The target is the glycolipid-binding protein from Limimaricola, and the binder is a nanobody; both chains are numbered sequentially from 1.

Target: MTGTTVASVIWHRLDRDGTDRCRMARVEGGWLLVGHARWDEAGEVVALDYALRCDVGWRCTGADVTGFRGERPVAYRIARRDGGFALDGQEAVPGEDLDLGFTPAWMAVPLNRLDLPEARPLEVATARLRAADGGRLVALEHGFCRVRGGLDHAIPGLGRDARLGLHESGFVTEDPGLWHGAVHPGD

Starting nanobody: QVQLVESGGGLVQAGGSLRLSCTASGYIFIIYNMAWYRQAPGKERELVAAILSGGSTLYADSVKGRFTISRDNTKNTVSLQMDSLKPEDTAVYYCNALVRPRGGTRAEEFWGQGTQVTVSS

Predicted complex (target, then binder):
């Protein structure tokens, strides 16, 4: 990697046995989030490396995800297309941001891009990665609202509401019942 | 088009070492991950070790601490150093790679022909 690490995080899953390690790096032409997630799912281990790429304004341009679900190799190459994102050669799915699904790392992207005034709800359209059928993107809306004591986060399509803890880097530090993260600033 | 060729198998006494090698060649755009599987007689093929595009490694519990996977990106080669071999490691070992061929839009799985490893007691 030819950039400067500005923060790193180690997440522990709270809903099952798993970890996720991610580095946020400033690189030529923008930002890069590079991580490794490993967790137990349905009696098998899932292990994924991911790289999420952004331009200088924190606009996601694409991602690569590679690894194994149990003994089966997987790879997802995702690129921004007009109005959304496309996974490999599939038709584009609308979204402003790319929600990788298996990691909270993606949230740092819109959280670094958007101005979130207190008590002002903001919706973020995402293309969310799902593992079904060899990988697909589906549209999913997220709501964010800065409040005293944290950031309210809603996913109406999943019936999820939570108050997130954040680090100044934009990494999530608390997602109740799902993630706890410890952030270390870069040097 | 894309071919994986293994080498390095053979007969070795228990406690010995072998190094397997696998080279990917052909019309390749990207190699995502590379792995070694094995299949002993009468058993299902199982993942032994893998190395992901980001450098992360995975090992079956039965080989942790004894086997080491590595890759040489300049030669598109993956290697498996097998130390402290046991008779239970006897199997045909297969190289596997997840590759995007040149001109393709999707990752595809490719397999080598296999190389026999036999560990005598």
């Amino acid at each position: 990697m030819t950039g400067t690490t500005v923060a790193s995080v180690i997440w522990h899953r709270l809903d099952r046995d798993g970890t996720d390690r991610c580095r946020m790096a400033r690189v030529e032409g923008g930002w890069l989030l590079v991580g490794h997630a490993r967790w137990d799912e349905a009696g098998e281990v899932v292990a994924l490396d991911y790289a999420l790429r952004c331009d200088v304004g924190w606009r996601c341009t694409g991602a690569d995800v590679t690894g194994f679900r149990g003994e089966r190799p997987v790879a997802y190459r995702i690129a921004r297309r007009d109005g959304g994102f496309a996974l490999d050669g599939q038709e584009a799915v609308p979204g402003e941001d790319l929600d990788l699904g298996f990691t909270p790392a993606w949230m740092a992207v819109p959280l670094n891009r958007l101005d979130l005034p207190e008590a002002r709800p903001l919706e973020v359209a995402t293309a969310r990665l799902r593992a079904a059928d060899g990988g697909r993107l589906v549209a999913l809306e997220h709501g964010f609202c800065r409040v005293r004591g944290g950031l309210d986060h809603a996913i109406p399509g999943l019936g999820r509401d939570a108050r997130l803890g954040l680090h100044e880097s934009g990494f999530v530090t608390e997602d109740p019942g799902l993630w706890h993260g410890a952030v270390h600033p870069g040097d | 088009q894309v071919q994986l060729v293994e080498s390095g198998g053979g007969l070795v006494q228990a406690g010995g070492s072998l190094r397997l090698s696998c080279t990917a060649s052909g019309y390749i755009f990207i190699i995502y991950n590379m792995a070694w599987y094995r299949q002993a007689p009468g058993k299902e093929r199982e993942l032994v070790a893998a190395i992901l595009s980001g450098g992360s490694t995975l090992y079956a519990d039965s080989v942790k601490g004894r086997f080491t996977i590595s890759r040489d990106n300049t030669k598109n080669t993956v290697s498996l150093q097998m130390d402290s071999l046991k008779p239970e490691d006897t199997a045909v070992y297969y190289c596997n790679a997840l590759v995007r061929p040149r001109g393709g839009t999707r990752a595809e799985e490719f397999w080598g022909q296999g190389t026999q490893v036999t560990v005598s007691s």

Every structure and binding outcome described here was computed from predicted interfaces, and none has been measured.

### Round 1: N33W/S56R

The starting nanobody served as the first template. Its N33, in CDR1, hydrogen-bonded to the backbone of target G67 and lay against F68. S56, in CDR2, hydrogen-bonded to target H36 and D49. The round put a tryptophan and an arginine in their places. What N33W/S56R did to predicted binding was weaken it, by a large margin, so the template stayed. The model gave no trustworthy placement for either new side chain. Both are much bulkier than what they replaced, which may be why the fit was lost.

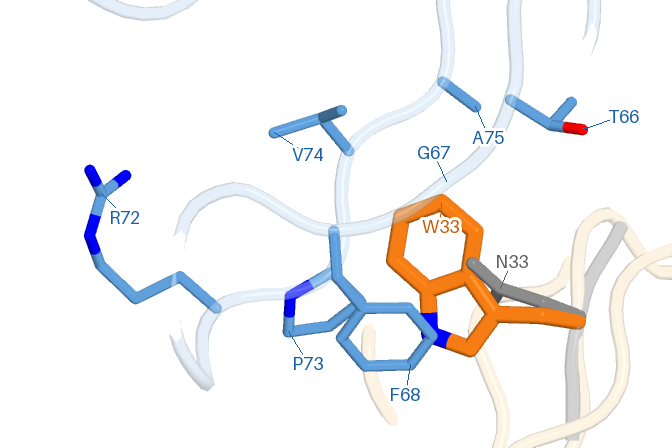
N33W, with the old side chain in gray, the new one in orange and target residues including G67, F68 and P73 in blue, laid onto the earlier design's pose. Throughout, dashed lines are the polar contacts of just the one model drawn; a bond that most other predictions lack is treated as absent in the text.

### Round 2: N33W/G54R/R106H

N33W returned with two new partners. G54, in CDR2, gave a backbone hydrogen bond to target D49, while R106, in CDR3, had no steady contact with the target. With N33W/G54R/R106H, this binder was predicted to grip the target far worse, and the template was kept. No reliable pose emerged, so the new contacts are unknown. Bulk at 33 is a plausible culprit, though the trio can't be separated.

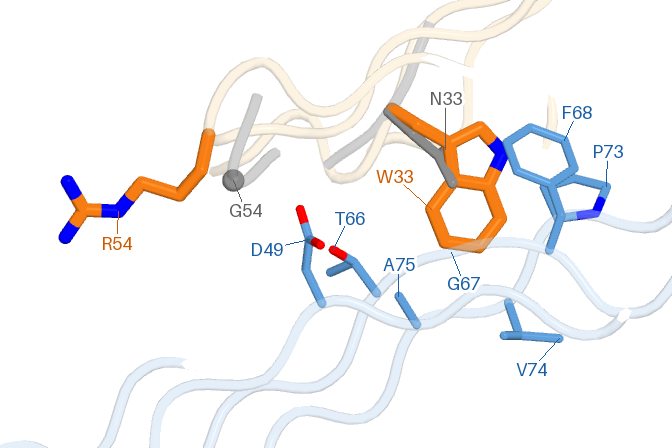
N33W and G54R near target D49, G67 and F68, laid onto the earlier design's pose.

### Round 3: G54D/S56I

Both substitutions fell in CDR2, at the glycine bonded through its backbone to target D49 and at the serine bonded to H36 and D49. The way I see it, G54D/S56I was a loss for predicted binding, and a large one; the template did not change. The interface could not be modelled with confidence. An aspartate at 54 would put a second negative charge near D49, and isoleucine cannot replace the serine's hydrogen bonds.

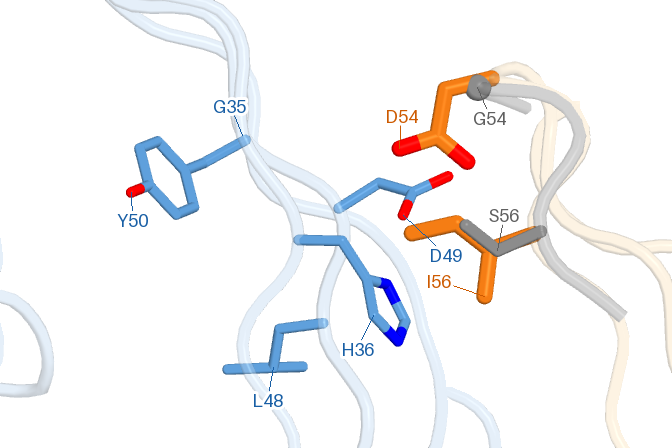
G54D and S56I beside target H36, D49 and Y50, laid onto the earlier design's pose.

### Round 4: Y32N/N33L/G104S

In CDR1, Y32 lay against target T66 and A75, next to N33 with its bond to the G67 backbone. G104, in CDR3, made no steady contact. Predicted affinity for the target after Y32N/N33L/G104S: much reduced, so the template carried on unchanged. The new side chains had no dependable placement. The pair at 32 and 33 gave up an aromatic ring and a polar side chain, either of which could have mattered.

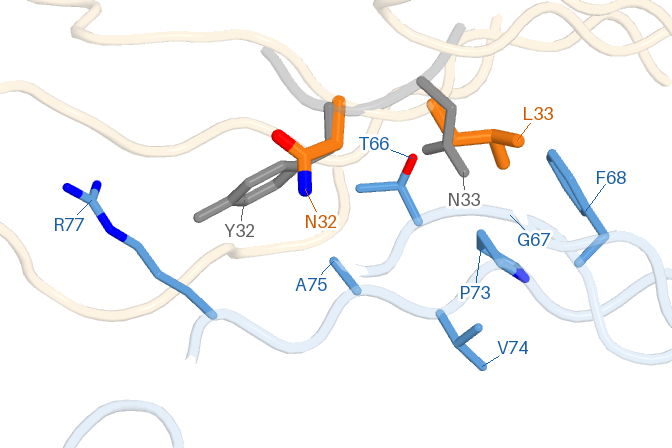
Y32N and N33L near target T66, G67, F68 and A75, laid onto the earlier design's pose.

### Round 5: N96G/L98P

These two sat in CDR3. N96 was only in loose contact with target P73, whereas L98 rested against P73, V74 and A75. The N96G/L98P variant, set against the template, was predicted to be a far weaker binder of the target, and it was dropped. The model could not settle on a pose. Glycine loosens a backbone and proline stiffens it, so the loop's shape may have changed.

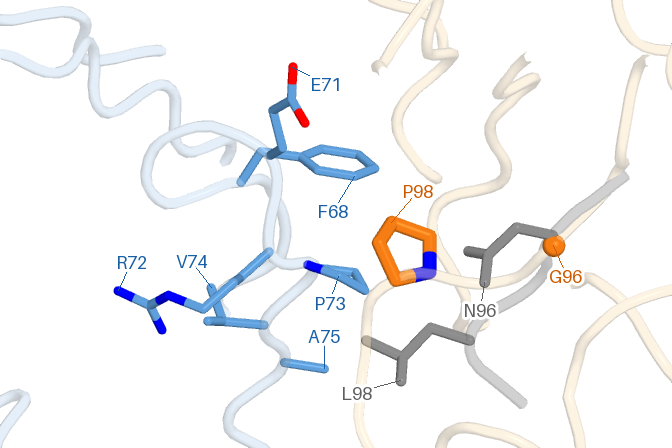
N96G and L98P near target P73, V74 and A75, laid onto the earlier design's pose.

### Round 6: F29L/N33D

F29, in CDR1, just brushed target R77; N33 still held the G67 backbone and touched F68. Probably, F29L/N33D left the binder binding the target much less tightly, according to the model, and the template stood. Nothing can be read from the new pose, which was not reliable. Aspartate is close to asparagine in size but carries a negative charge in place of the amide, and that may be what position 33 did not tolerate.

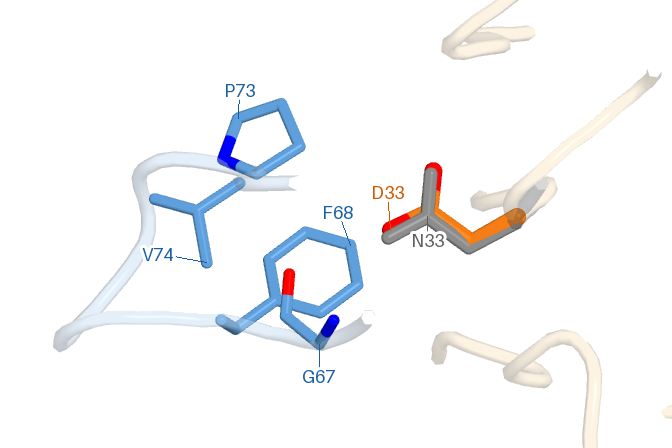
N33D near target G67, F68, P73 and V74, laid onto the earlier design's pose.

### Round 7: S53T/L98D

S53, in CDR2, hydrogen-bonded to target T66, and L98 covered P73, V74 and A75. What S53T/L98D did to predicted binding was weaken it severely; the template remained. Contacts for the new residues could not be assigned. S53T is a mild change, whereas L98D puts a charge where a greasy side chain had met proline, valine and alanine, so the aspartate is the likelier problem, though neither was tested alone.

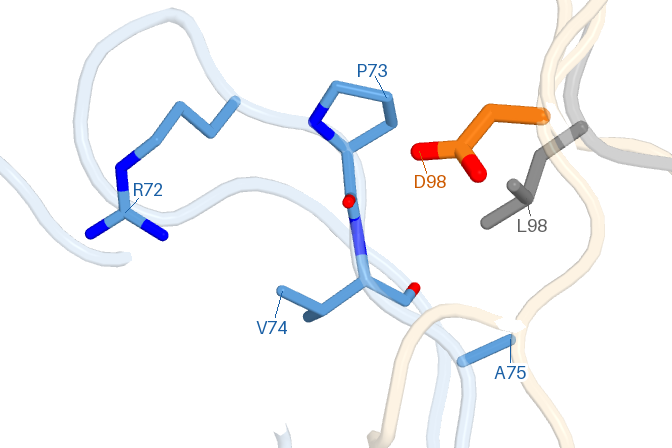
L98D near target P73, V74 and A75, laid onto the earlier design's pose.

### Round 8: R100E/E109Y

Both positions are in CDR3. R100 lay close to target R77, an unfavorable pairing of like charges, and E109 touched P73. With R100E/E109Y, this binder was predicted to grip the target far worse, so the template was retained. That is a surprise on charge alone, since a glutamate near R77 should attract. With no confident placement, the contacts don't explain the result.

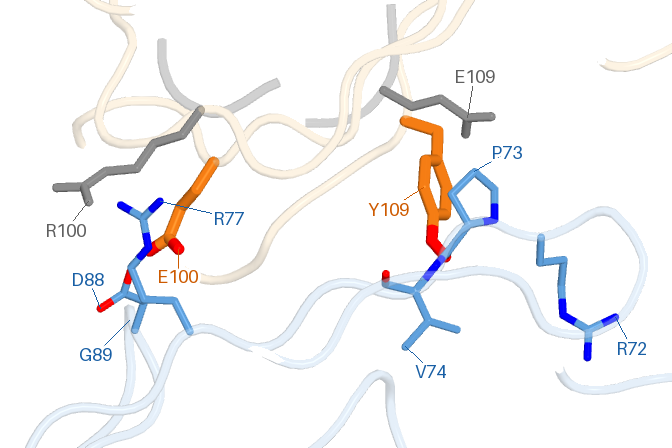
R100E and E109Y near target P73, R77 and D88.

### Round 9: G55V/S56K

G55, in CDR2, made only slight contact with target D49, beside S56 and its bonds to H36 and D49. The way I see it, G55V/S56K was a loss for predicted binding, again a large one, and the template was unaffected. The pose was too uncertain to interpret. Both new side chains are larger, and crowding at this turn is a reasonable guess.

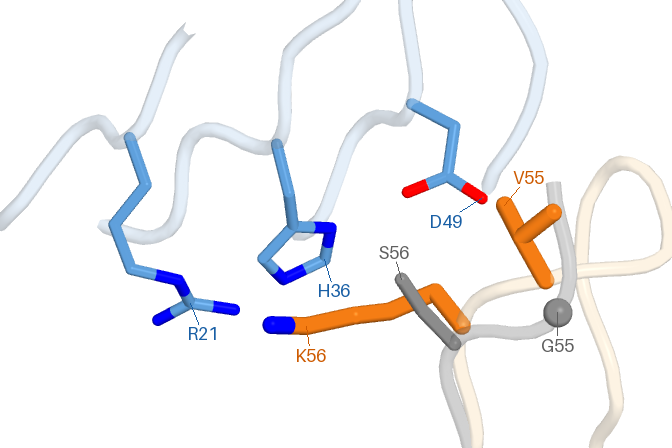
G55V and S56K near target R21, H36 and D49, laid onto the earlier design's pose.

### Round 10: L58Q/R100S/E109P

L58, at the end of CDR2, lay against target A47 and F68. R100 was still near R77, and E109 against P73. Predicted affinity for the target after L58Q/R100S/E109P: much reduced, leaving the template in place. No usable pose came out. Glutamine is a polar substitute for a leucine that had faced hydrophobic neighbors, which may account for part of the loss.

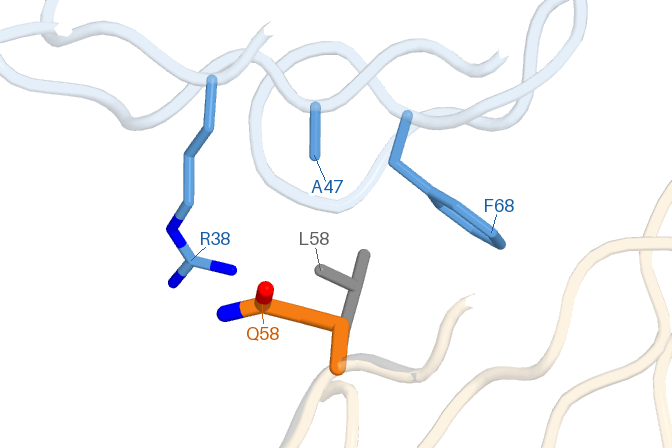
L58Q near target R38, A47 and F68, laid onto the earlier design's pose.

### Round 11: Y32I/N33T

The CDR1 pair changed together once more: Y32, against target T66 and A75, and N33, bonded to the backbone of G67. The Y32I/N33T variant, set against the template, was predicted to be a far weaker binder of the target and went no further. Its contacts could not be modelled reliably. Isoleucine is hydrophobic but lacks the tyrosine's ring and hydroxyl, and threonine lacks the asparagine's amide.

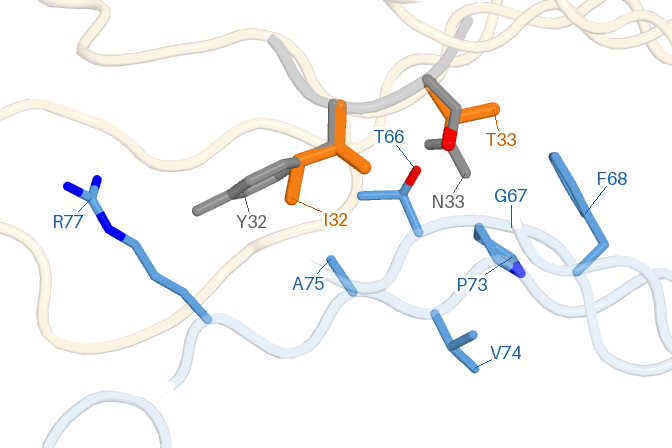
Y32I and N33T near target T66, G67, F68 and A75, laid onto the earlier design's pose.

### Round 12: I30S/N33I/T105S

I30, in CDR1, had no steady target contact, and T105, in CDR3, only grazed D88. N33 was the one with a clear role, at G67 and F68. Probably, I30S/N33I/T105S left the binder binding the target less tightly, by the model's estimate; the drop was plain, and the template held. The pose was unreliable. Isoleucine at 33 cannot make the asparagine's side-chain hydrogen bond, which fits the loss.

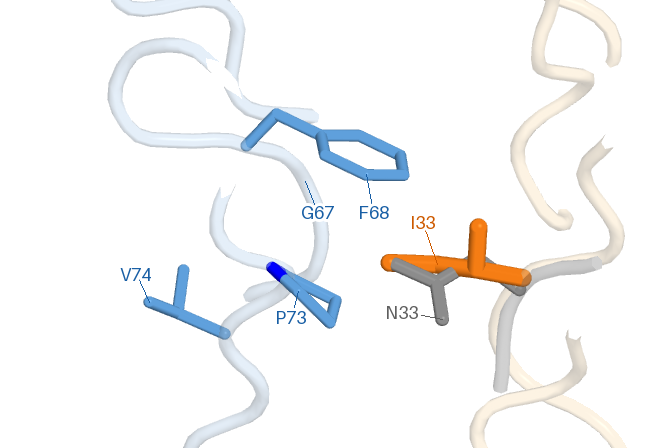
N33I near target G67, F68, P73 and V74.

### Round 13: L98F/R100M/G104S

All three substitutions were in CDR3: L98 against target P73, V74 and A75, R100 near the like-charged R77, and G104 free of steady contact. What L98F/R100M/G104S did to predicted binding was strengthen it greatly, and this variant became the new template. The whole pose shifted. F98 now met T66 and A75, and M100 lay against R53, while S104 still touched nothing steadily. Y32 moved to D49 and A51, and F29 to T2, but N33 and Y37 lost their bonds to the backbones of G67 and E71. Removing the R100 charge cannot be the whole story, because R100E and R100S had removed it too; added hydrophobic contact is a likelier contributor.

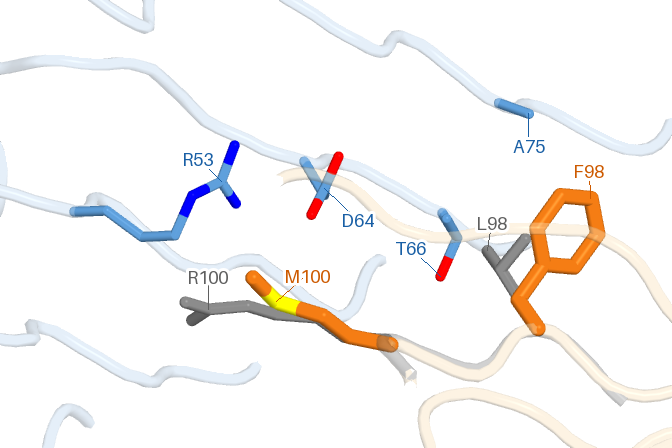
L98F and R100M near target R53, D64, T66 and A75, with the old binder laid onto the new pose.

### Round 14: F29S/L52F

In the shifted pose, F29 touched target T2 and L32, and L52, in CDR2, lay among H36, A47, L48, D49 and F68. With F29S/L52F, this binder was predicted to grip the target better, a plain gain, and it became the template. S29 made a backbone hydrogen bond to T2. F52 kept most of the leucine's neighbors, swapping L48 for G67. Nearby, Y37 reached F68 and T57 gained a backbone hydrogen bond to R38, though N33 let go of F68. The larger aromatic surface at 52 probably helped, but the two changes were not separated.

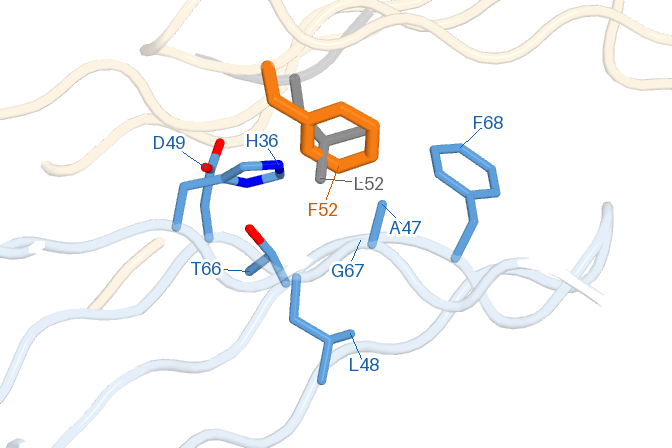
L52F near target H36, A47, D49, G67 and F68.

### Round 15: F52R/S53K

The new F52 sat against target H36, A47, D49, G67 and F68, and S53 hydrogen-bonded to D49 through both backbone and side chain. The way I see it, F52R/S53K was a loss for predicted binding, a large one, and the template was not replaced. No trustworthy contacts were modelled. An arginine gives up the phenylalanine's hydrophobic ring beside A47 and F68, and that may have outweighed any attraction of the new positive charges to D49.

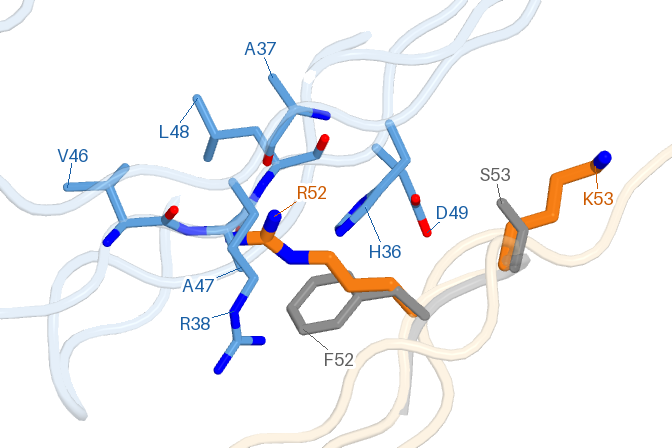
F52R and S53K near target H36, R38, A47 and D49, laid onto the earlier design's pose.

### Round 16: S53Y/G54F

S53 still had its bonds to target D49, while G54 no longer made steady contact. Predicted affinity for the target after S53Y/G54F: much improved, and the variant became the template. Y53 hydrogen-bonded to R23, lay against R23 and V34, and kept the backbone bond to D49. F54 covered R21, R23 and G35. The cost was small: F52 lost G67, and A107 lost a backbone bond to R77. Aromatic rings can stack favorably on arginine side chains, which may explain the gain.

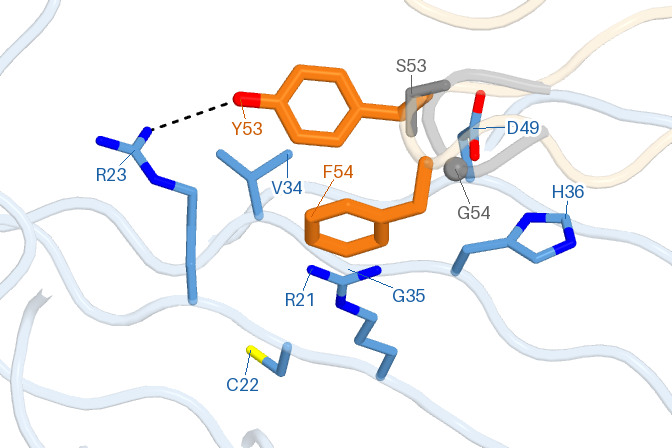
S53Y and G54F near target R21, R23, V34 and G35.

### Round 17: F54M/S56V/R106L

F54 lay on target R21, R23 and G35, S56 hydrogen-bonded to H36 and R38, and R106 now formed a salt bridge with D88 while resting on R77. The F54M/S56V/R106L variant, set against the template, was predicted to be a far weaker binder of the target, so the template stayed. Here the contacts could be read. M54 was only loosely placed near the arginines, V56 kept H36 but lost its hydrogen bonds, and L106 kept R77 but lost the salt bridge. Y53 also drew away from R23. Lost polar and charged bonds probably contributed.

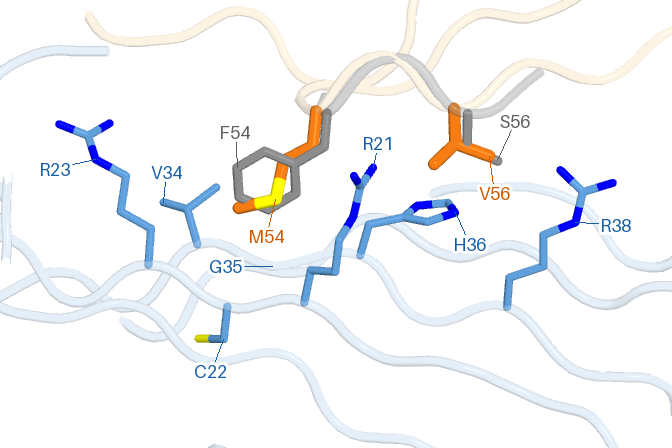
F54M and S56V near target R21, R23, G35, H36 and R38.

### Round 18: I30S/S56R

I30 had come to lie against target L32, and S56 held H36 and R38. Probably, I30S/S56R left the binder binding the target much less tightly, as modelled, and the template was kept. The new pose was not dependable. An arginine at 56 would bring a bulky positive charge toward R38, a likely source of trouble.

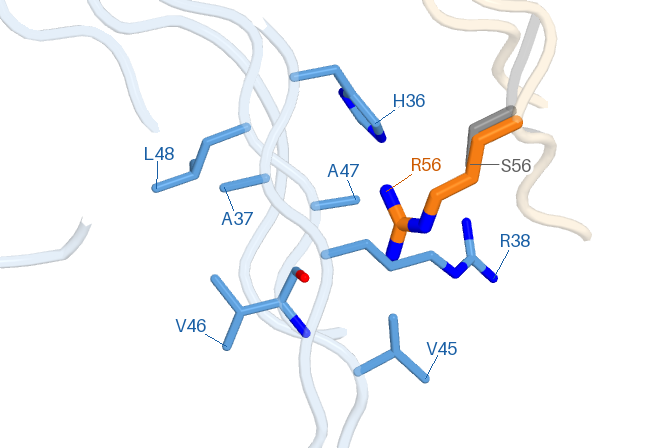
S56R near target H36, R38 and A47, laid onto the earlier design's pose.

### What this target wants

The best design overall was the round 16 variant, which carries F29S, L52F, S53Y, G54F, L98F, R100M and G104S. It was predicted to bind far better than the starting nanobody.

Final nanobody: QVQLVESGGGLVQAGGSLRLSCTASGYISIIYNMAWYRQAPGKERELVAAIFYFGSTLYADSVKGRFTISRDNTKNTVSLQMDSLKPEDTAVYYCNAFVMPRGSTRAEEFWGQGTQVTVSS

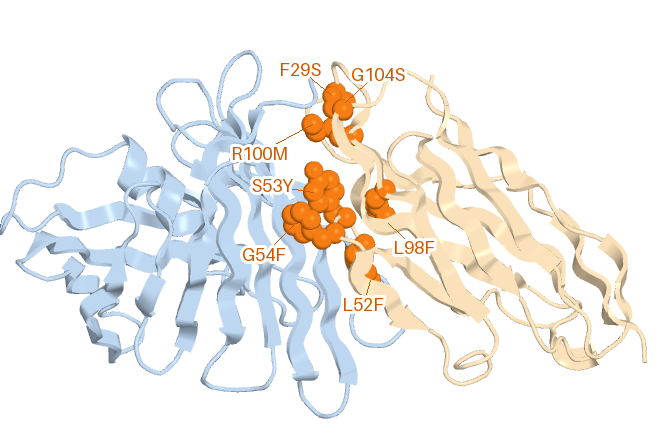
The whole final complex, with the target in pale blue, the binder in pale orange and the side chains that differ from the start as orange spheres.

The predictions favor aromatic side chains across CDR2. F52 covers target H36, A47, D49 and F68, while Y53 and F54 cover the arginine patch at R21 and R23. Charged residues at 52, 53 or 54 all came with losses, and so did methionine at 54, though always alongside other changes.

Next to them, position 56 favors a small polar serine that can bond H36 and R38. Arginine, lysine, isoleucine and valine there all accompanied large losses. N33 also looks worth keeping: in the final pose it hydrogen-bonds to T66 and, through its backbone, to D49, and every variant that replaced it did worse. Y32, which reaches D49, A51 and D64, and L58, which meets F68, likewise fared badly when replaced, again never alone.

In CDR3, the predictions favor hydrophobic side chains at 98 and 100, where F98 meets T66 and A75 and M100 meets R53. Proline or aspartate at 98, and glutamate or serine at 100, came with losses. R106 is best left able to pair with D88.

The things to avoid, then, are bulk or lost polarity at 33 and 56, and charge where the binder meets the hydrophobic surface around A47, F68 and A75. Since most substitutions were tried in groups, these are leanings rather than rules for any single position.